Engineer: The target is a NUDIX hydrolase from Actinomycetes.

Target sequence: MSHVVASADVVLGDPRRWLADPTNAGTPIAVECWIFDPEGSHVLLVEHRWRGWVPPGGAVEAGEGPRDAALRELFEETGVVADLSPAPVLACLRSYRGDWEPSLSFTFAAVSDRGDLRGERGQPCAWTRLGHVWTSIFPEDRARMRTFLASRS

Starting binder: DVEELLDLFLRILEAISRGEEPPPIPDLGITEDEFWQLILYAYARYEFEEAAKDEGLSPEERARREREAAERWRRFLAYLKSQPIPFRR

Co-folded model of the target and the binder:
Amino acid sequence: MSHVVASADVVLGDPRRWLADPTNAGTPIAVECWIFDPEGSHVLLVEHRWRGWVPPGGAVEAGEGPRDAALRELFEETGVVADLSPAPVLACLRSYRGDWEPSLSFTFAAVSDRGDLRGERGQPCAWTRLGHVWTSIFPEDRARMRTFLASRS
Amino acid sequence: DVEELLDLFLRILEAISRGEEPPPIPDLGITEDEFWQLILYAYARYEFEEAAKDEGLSPEERARREREAAERWRRFLAYLKSQPIPFRR
Repeated sequence: MSHVVASADVVLGDPRRWLADPTNAGTPIAVECWIFDPEGSHVLLVEHRWRGWVPPGGAVEAGEGPRDAALRELFEETGVVADLSPAPVLACLRSYRGDWEPSLSFTFAAVSDRGDLRGERGQPCAWTRLGHVWTSIFPEDRARMRTFLASRS
Repeated sequence: DVEELLDLFLRILEAISRGEEPPPIPDLGITEDEFWQLILYAYARYEFEEAAKDEGLSPEERARREREAAERWRRFLAYLKSQPIPFRR
């Protein structure tokens, strides 16, 4: 059976312009983490029951900063502690469920040695090879990650 | 008015960034959920404007700005949590 693909998944080419419009202020906010090994050959992913393989992430809790939320979700879902970028490296409008309005997703990035992982019950996590395609509700993420890494070297 | 609230939160962020006294937070007439939603939105607006300034910086200058961004958010949250904000139910 083919996996479900998000109904919206658009990188904001100009996040500043989009954020300047206050009519967008009610858009739900989510955070994600791209954690790469030092060689840039693997990325840390979690397998969601209906989203497939996606970066660690989730909603921001009240009184929590976006980067802190990303750190918390990363640890809760994978057991990894990493020094996330101080600001998002990517902003997307993406639907985390097909019947939901898009959320504004902020992605933080870090490098971490590949070590042992401690996934949540019922949600596998793995260091996934960027050279190989994986099943995901966000099928463009692999290409976006590879573009990001290329821009850093 | 959403625009006025965002302007207030952006002014607080600017004051904290400069090490200055932030403006006071009046009774906002909003729920706690609405407050944190607008805080996150104001933060995103500010941080993407700051990120636009990183192009062409030396590694040392970039490292300094990254440290400043992390400290700015920490201080912003600490300030907000220190304020007796009455939320609408």

Analyst: Nothing here is measured; every structure and every effect on binding is a computed prediction.

Engineer: In the binder, is A to E at position 51 predicted to be good or bad for binding?

Analyst: Neither. A51, on the second helix, has no steady contact with the target. The glutamate only grazes target P88, while binder F48 loses its contact with that proline. The starting binder remains the working design.

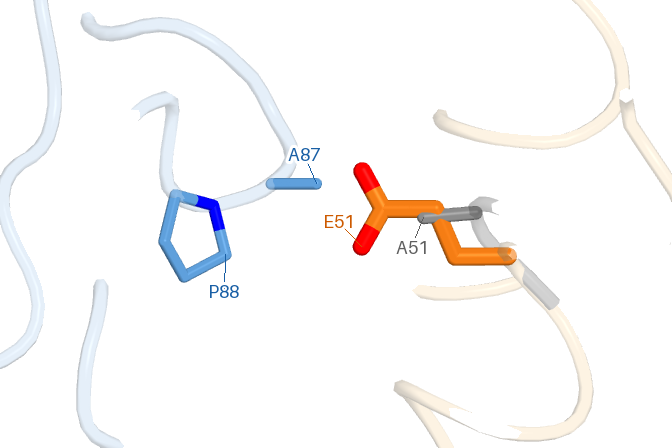
A to E at position 51 near target A87 and P88, with the old side chain gray, the new one orange and target residues blue. These views use one predicted model apiece and draw its polar contacts as dashes; the text goes by what most predictions agree on, which may be fewer bonds.

Engineer: Does W to R at position 73 raise, lower or preserve predicted binding?

Analyst: It lowers it. The tryptophan, on the third helix, lies against target E64 and G65. Arginine gives that up for a salt bridge with target D68. An exposed charge pair probably cannot replace the surface a broad ring covers, so W73 stays.

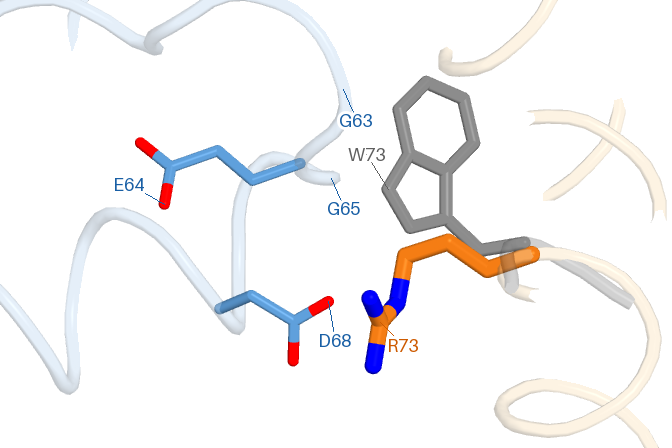
W to R at position 73, with the old binder laid onto the new pose, near target G63, E64, G65 and D68.

Engineer: What is the expected binding outcome of A to E at position 63?

Analyst: Essentially unchanged binding. Neither side chain at this third-helix position makes steady contact with the target, and the mutation is not kept.

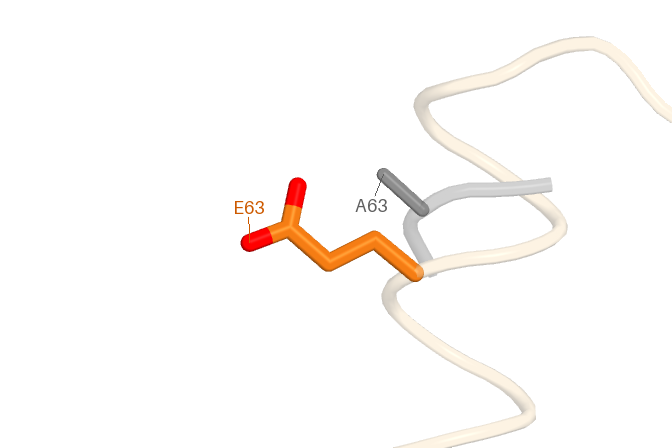
A to E at position 63, with no target residue close enough to be drawn.

Engineer: Good or bad for predicted binding: Y to L at position 43?

Analyst: Bad. The tyrosine, on the second helix, rests against target P66, which leucine hardly reaches. Binder Y41 also loses its hydrogen bond to the backbone of target W18. Aromatic rings stack well on proline, and leucine seems too small to stand in. The working design keeps Y43.

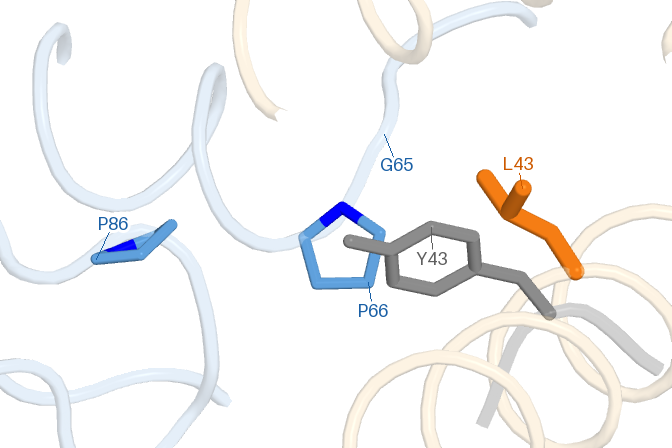
Y to L at position 43 beside target G65, P66 and P86.

Engineer: Would Q to N at position 37 raise, lower or preserve binding?

Analyst: It is predicted to lower it. Both amides hydrogen-bond from the second helix to the backbone of target A25 and T27, but only glutamine also lies against G26 between them. Its extra methylene apparently gives a better fit to this loop, so Q37 stays.

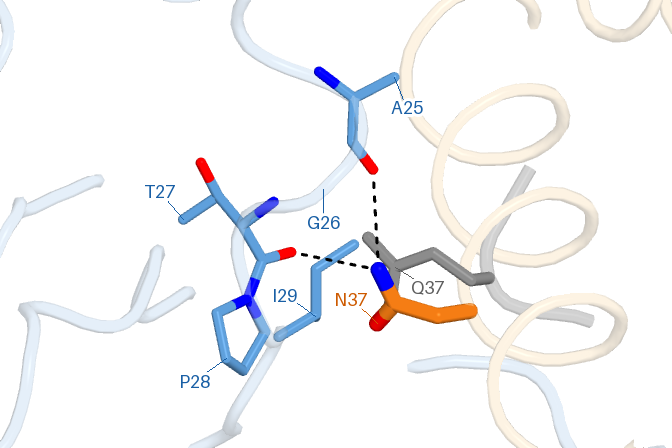
Q to N at position 37 beside target A25, G26 and T27.

Engineer: How would you characterise the outcome of A to V at position 70?

Analyst: Improved binding, by prediction. The alanine, on the third helix, makes no steady contact, whereas valine reaches target P86. Its added methyl groups likely fill a gap beside the nonpolar proline ring. V70 enters the working design.

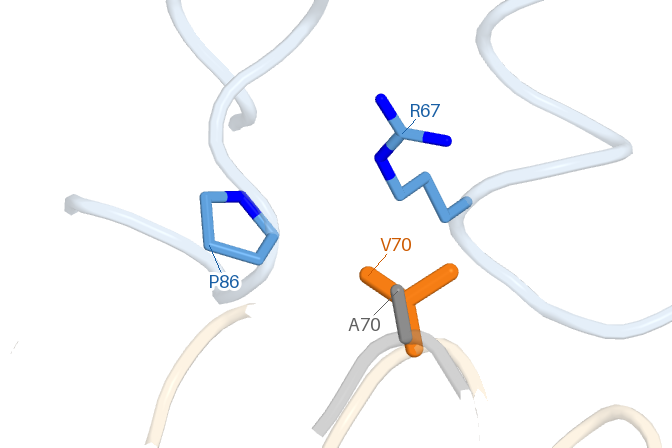
A to V at position 70 near target R67 and P86.

Engineer: Is F to R at position 48 good or bad for binding?

Analyst: Very bad, in the prediction. From the second helix, the phenylalanine fits against target P15, L19 and F106. With arginine, the binder has no reliable placement, so there are no new contacts to read. A charge is probably costly in so hydrophobic a patch, and the mutation is dropped.

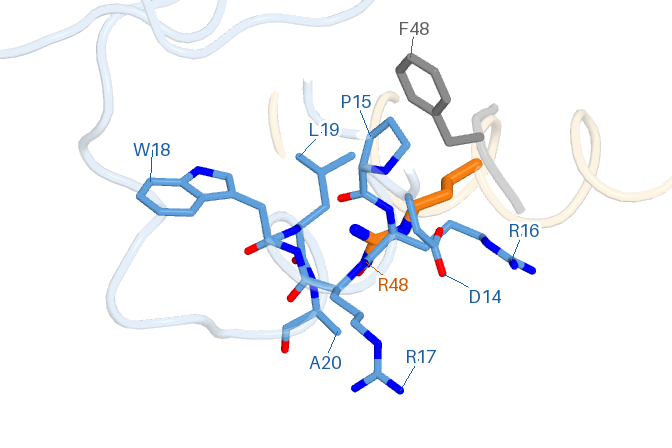
F to R at position 48, with the variant laid onto the earlier design's pose, near target P15, R16 and L19.

Engineer: Does L to K at position 77 raise, lower or preserve expected binding?

Analyst: It lowers it sharply. The leucine, on the third helix, covers target G63. Lysine instead forms a salt bridge with target D68, and binder W73 gains a hydrogen bond to the same aspartate. As at position 73, trading packing for a charge pair seems a poor exchange, though the contacts do not explain so large a drop. L77 stays.

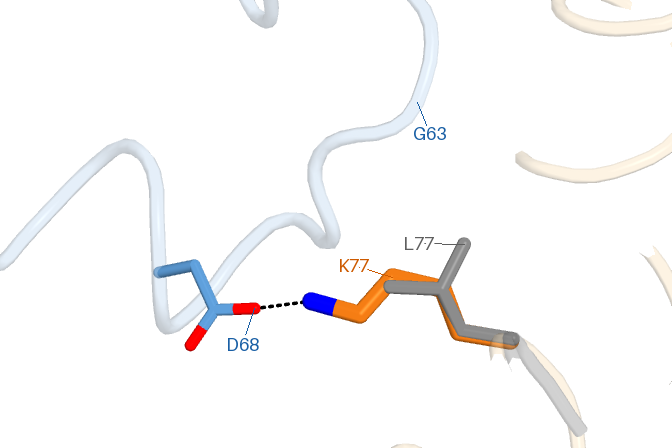
L to K at position 77 near target G63 and D68.

Engineer: What binding outcome is predicted for Y to R at position 43?

Analyst: Severely impaired binding. The ring on target P66 is gone, and no dependable bound arrangement emerges. Since leucine also falls short, this site probably wants a broad ring, and length alone does not help. Y43 is retained.

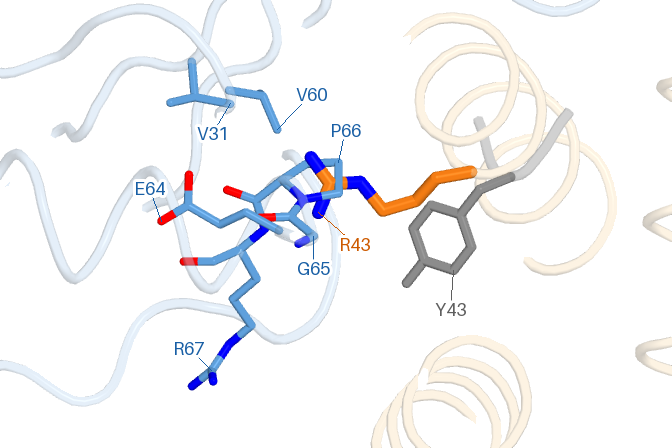
Y to R at position 43, with the variant laid onto the earlier design's pose, near target V60, P66 and R67.

Engineer: Take these together: L to Q at position 6, R to V at 45, F to L at 48 and E to R at 49. Good or bad?

Analyst: Very bad for predicted binding, and the binder shifts on the target. Position 6, on the first helix, loses a light touch on target A25. R45 hydrogen-bonds to the backbone of target L19 and A20, but valine ends up on P66. Position 48 moves from its hydrophobic patch to target I29, V60 and P66, and position 49 loses its salt bridge with target R16. Binder Q37 and A44 lose contacts too. No single mutation can be blamed, and none is kept.

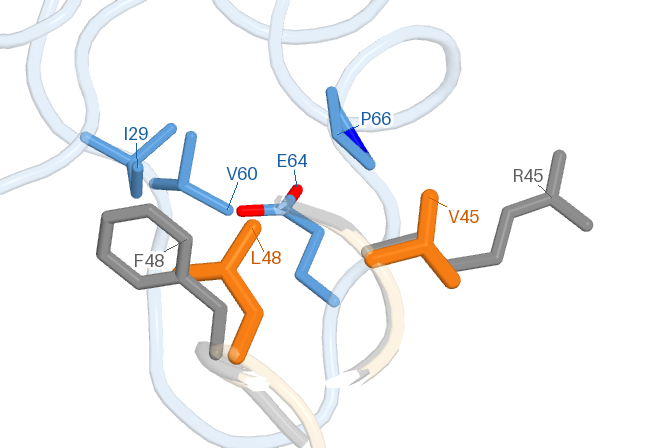
F to L at position 48 and R to V at 45, with the old binder laid onto the new pose, near target I29, V60 and P66.

Engineer: Is Y to W at position 43 expected to raise, lower or preserve binding?

Analyst: Raise it. Tryptophan keeps tyrosine's contact with target P66 and extends to P88 and the strand residues F106 and F108. A larger ring appears to fill this nonpolar site better, consistent with the losses for leucine and arginine. W43 joins the working design.

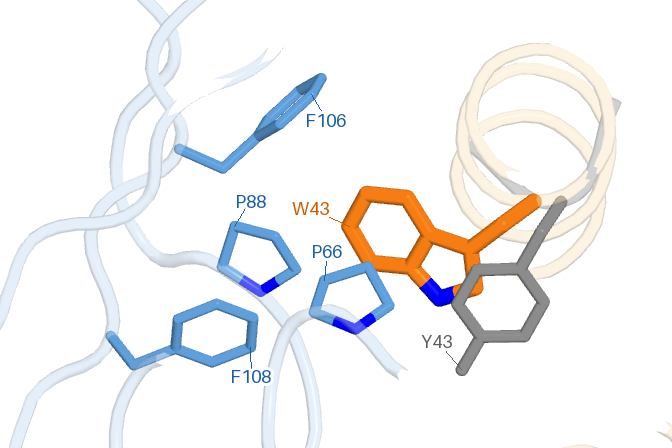
Y to W at position 43 among target P66, P88, F106 and F108.

Engineer: What is the combined outcome of Y to F at position 41, F to M at 48, A to E at 63 and A to R at 69?

Analyst: Improved predicted binding. F41, on the second helix, gives up tyrosine's hydrogen bond to the target L19 backbone but keeps the packing on L19 and A25 and adds N24. Flexible, nonpolar M48 keeps target P15 and F106 and trades R16 for L19 and P88. On the third helix, E63 and R69 brush target P86 and A87, respectively, where the alanines had no steady contact. Binder E47 also gains target P88.

Closer nonpolar packing may be the reason, but the credit cannot be divided, and E63 alone made little difference earlier. The whole set carries forward.

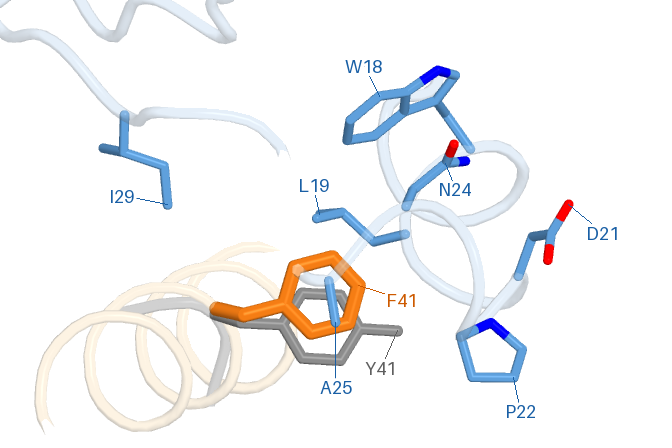
Y to F at position 41 near target L19, N24 and A25.

Engineer: Good or bad in the prediction: A to L at position 52?

Analyst: Very bad. Both side chains touch target R16 from the second helix. Binder E49 gains a salt bridge with R16, and binder R69 and W73 add packing. However, binder V2, W43 and E47 lose target P22, F108 and P88, respectively. The extra bulk may nudge the binder out of its best fit, so A52 stays.

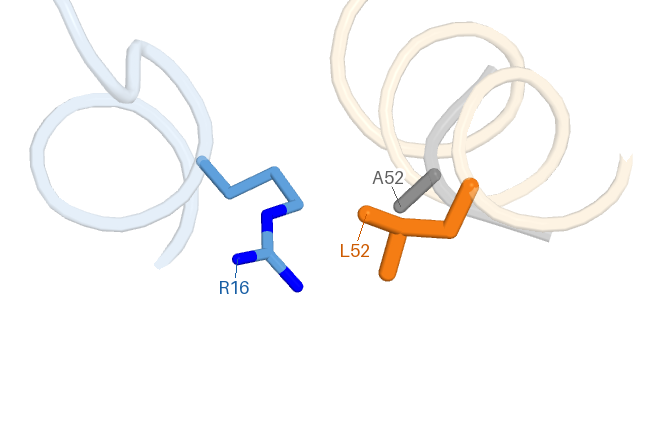
A to L at position 52 beside target R16.

Engineer: Does E to R at position 66 raise, lower or preserve modelled binding?

Analyst: It roughly preserves it. Either side chain lies against target P86 and A87 from the third helix, and binder E63 settles closer to P86. The contact probably uses the side chain's carbon stem, making the sign of the charge unimportant. The working design keeps E66.

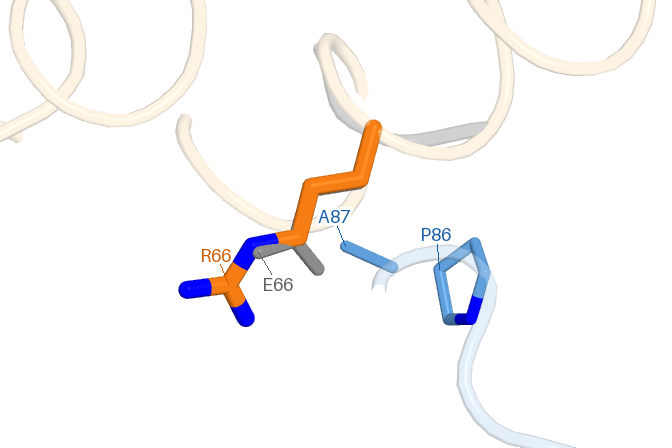
E to R at position 66 beside target P86 and A87.

Engineer: How does binding fare with E to Q at position 63?

Analyst: It is predicted to be about unchanged. Glutamate only skims target P86, and glutamine has no steady contact. Like the earlier step here, this suggests a tolerant position at the rim. E63 remains.

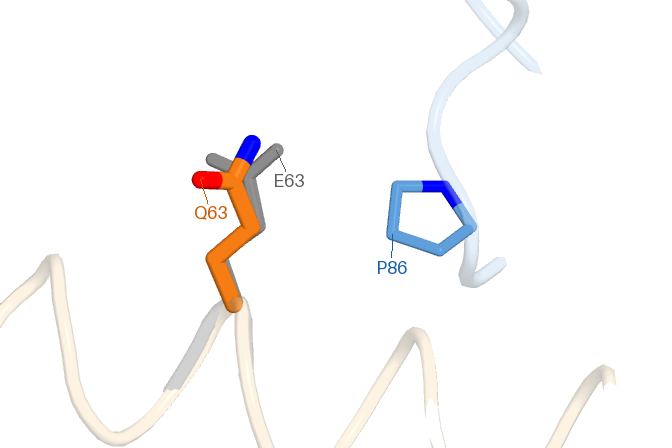
E to Q at position 63 near target P86.

Engineer: Good or bad as a group: V to I at position 2, L to I at 40, F to D at 41 and M to Y at 48?

Analyst: Very bad for predicted binding, with no trustworthy placement of the binder. In the working design, V2 touches target P22, L40 covers target I29, V60 and P66, and F41 and M48 flank target L19. Aspartate at 41 is a plausible culprit because it puts charge on a nonpolar surface, but its effect is not isolated. All are discarded.

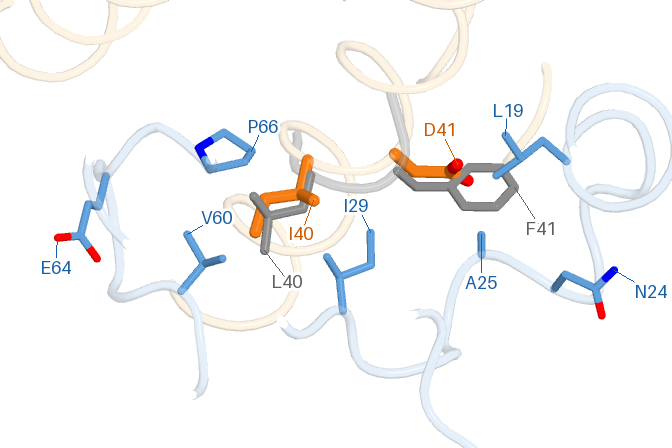
L to I at position 40 and F to D at 41, with the variant laid onto the earlier design's pose, near target L19, A25, I29, V60 and P66.

Engineer: Do E to D at position 3, A to L at 44, R to Y at 67 and L to I at 77 together raise, lower or preserve binding?

Analyst: They lower it greatly, by prediction. D3 still touches target P22. Binder Y67 keeps target P86 but loses arginine's salt bridge with D83, and position 77 moves from target E64 to G63. L44 adds target I29 to alanine's contacts with L19 and F106, while its binder neighbour W43 loses P88, F106 and F108. Leucine may crowd out the tryptophan, though the other mutations could contribute. The working design is unchanged.

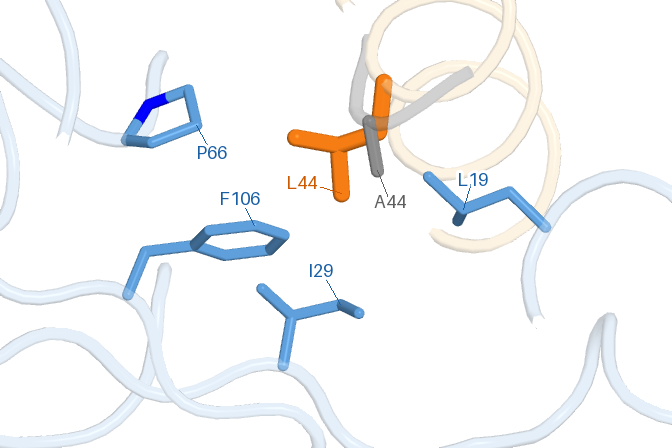
A to L at position 44 among target L19, I29, P66 and F106.

Engineer: What is the expected outcome of F to Y at position 41, R to L at 45, A to G at 52 and R to Q at 74, all at once?

Analyst: Severely impaired binding, with no credible bound arrangement. Leucine cannot make R45's side-chain hydrogen bonds, glutamine cannot form R74's salt bridge with target D68, and glycine removes the methyl against target R16 and may loosen the helix. Tyrosine at 41 was tolerated in earlier designs, so the others seem likelier causes, but they cannot be separated. None is kept.

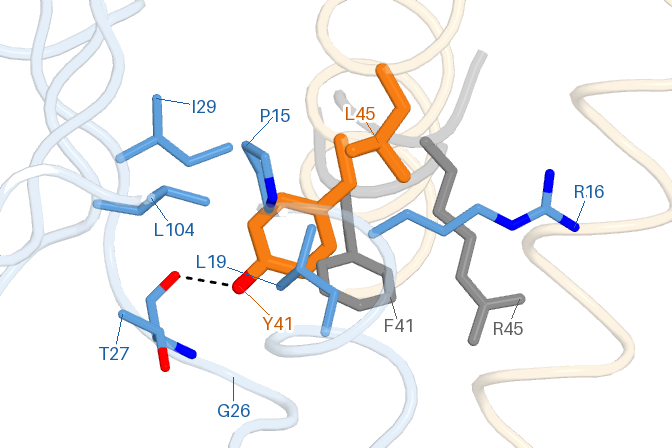
F to Y at position 41 and R to L at 45, with the variant laid onto the earlier design's pose, near target P15, R16, L19 and I29.

Engineer: Which design is best overall?

Analyst: The one that adds F41, W43, M48, E63, R69 and V70 to the starting binder. It is predicted to bind far better than the start, with a confidently modelled interface.

Final sequence: DVEELLDLFLRILEAISRGEEPPPIPDLGITEDEFWQLILFAWARYEMEEAAKDEGLSPEERERRERERVERWRRFLAYLKSQPIPFRR

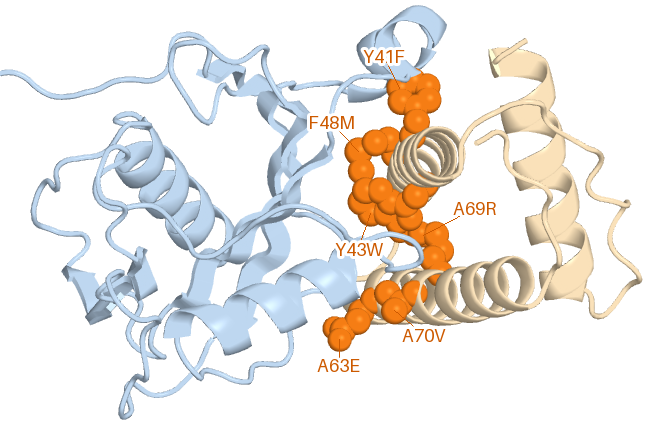
The whole final complex, with the target pale blue, the binder pale orange and side chains that differ from the start as orange spheres.

Engineer: What does this target want from a binder?

Analyst: The predictions favor a hydrophobic face on the binder's second helix: L40, F41, a large aromatic at 43 and a nonpolar residue such as methionine at 48. These cover the target surface around L19, I29, P66, P88 and F106. Alanine appears to suit 44 and 52, although only 52 is changed in isolation. At the edges, Q37 and R45 hydrogen-bond to the target backbone, with glutamine preferred over asparagine at 37.

On the third helix, the predictions favor valine at 70 against target P86, with W73 and L77 along the target loop from G63 to G65. Binder positions 51, 63 and 66 tolerate the changes tried. What they disfavor is arginine at 43 or 48, a smaller side chain at 43, extra bulk at 52, and giving up packing at 73 or 77 for a salt bridge with target D68.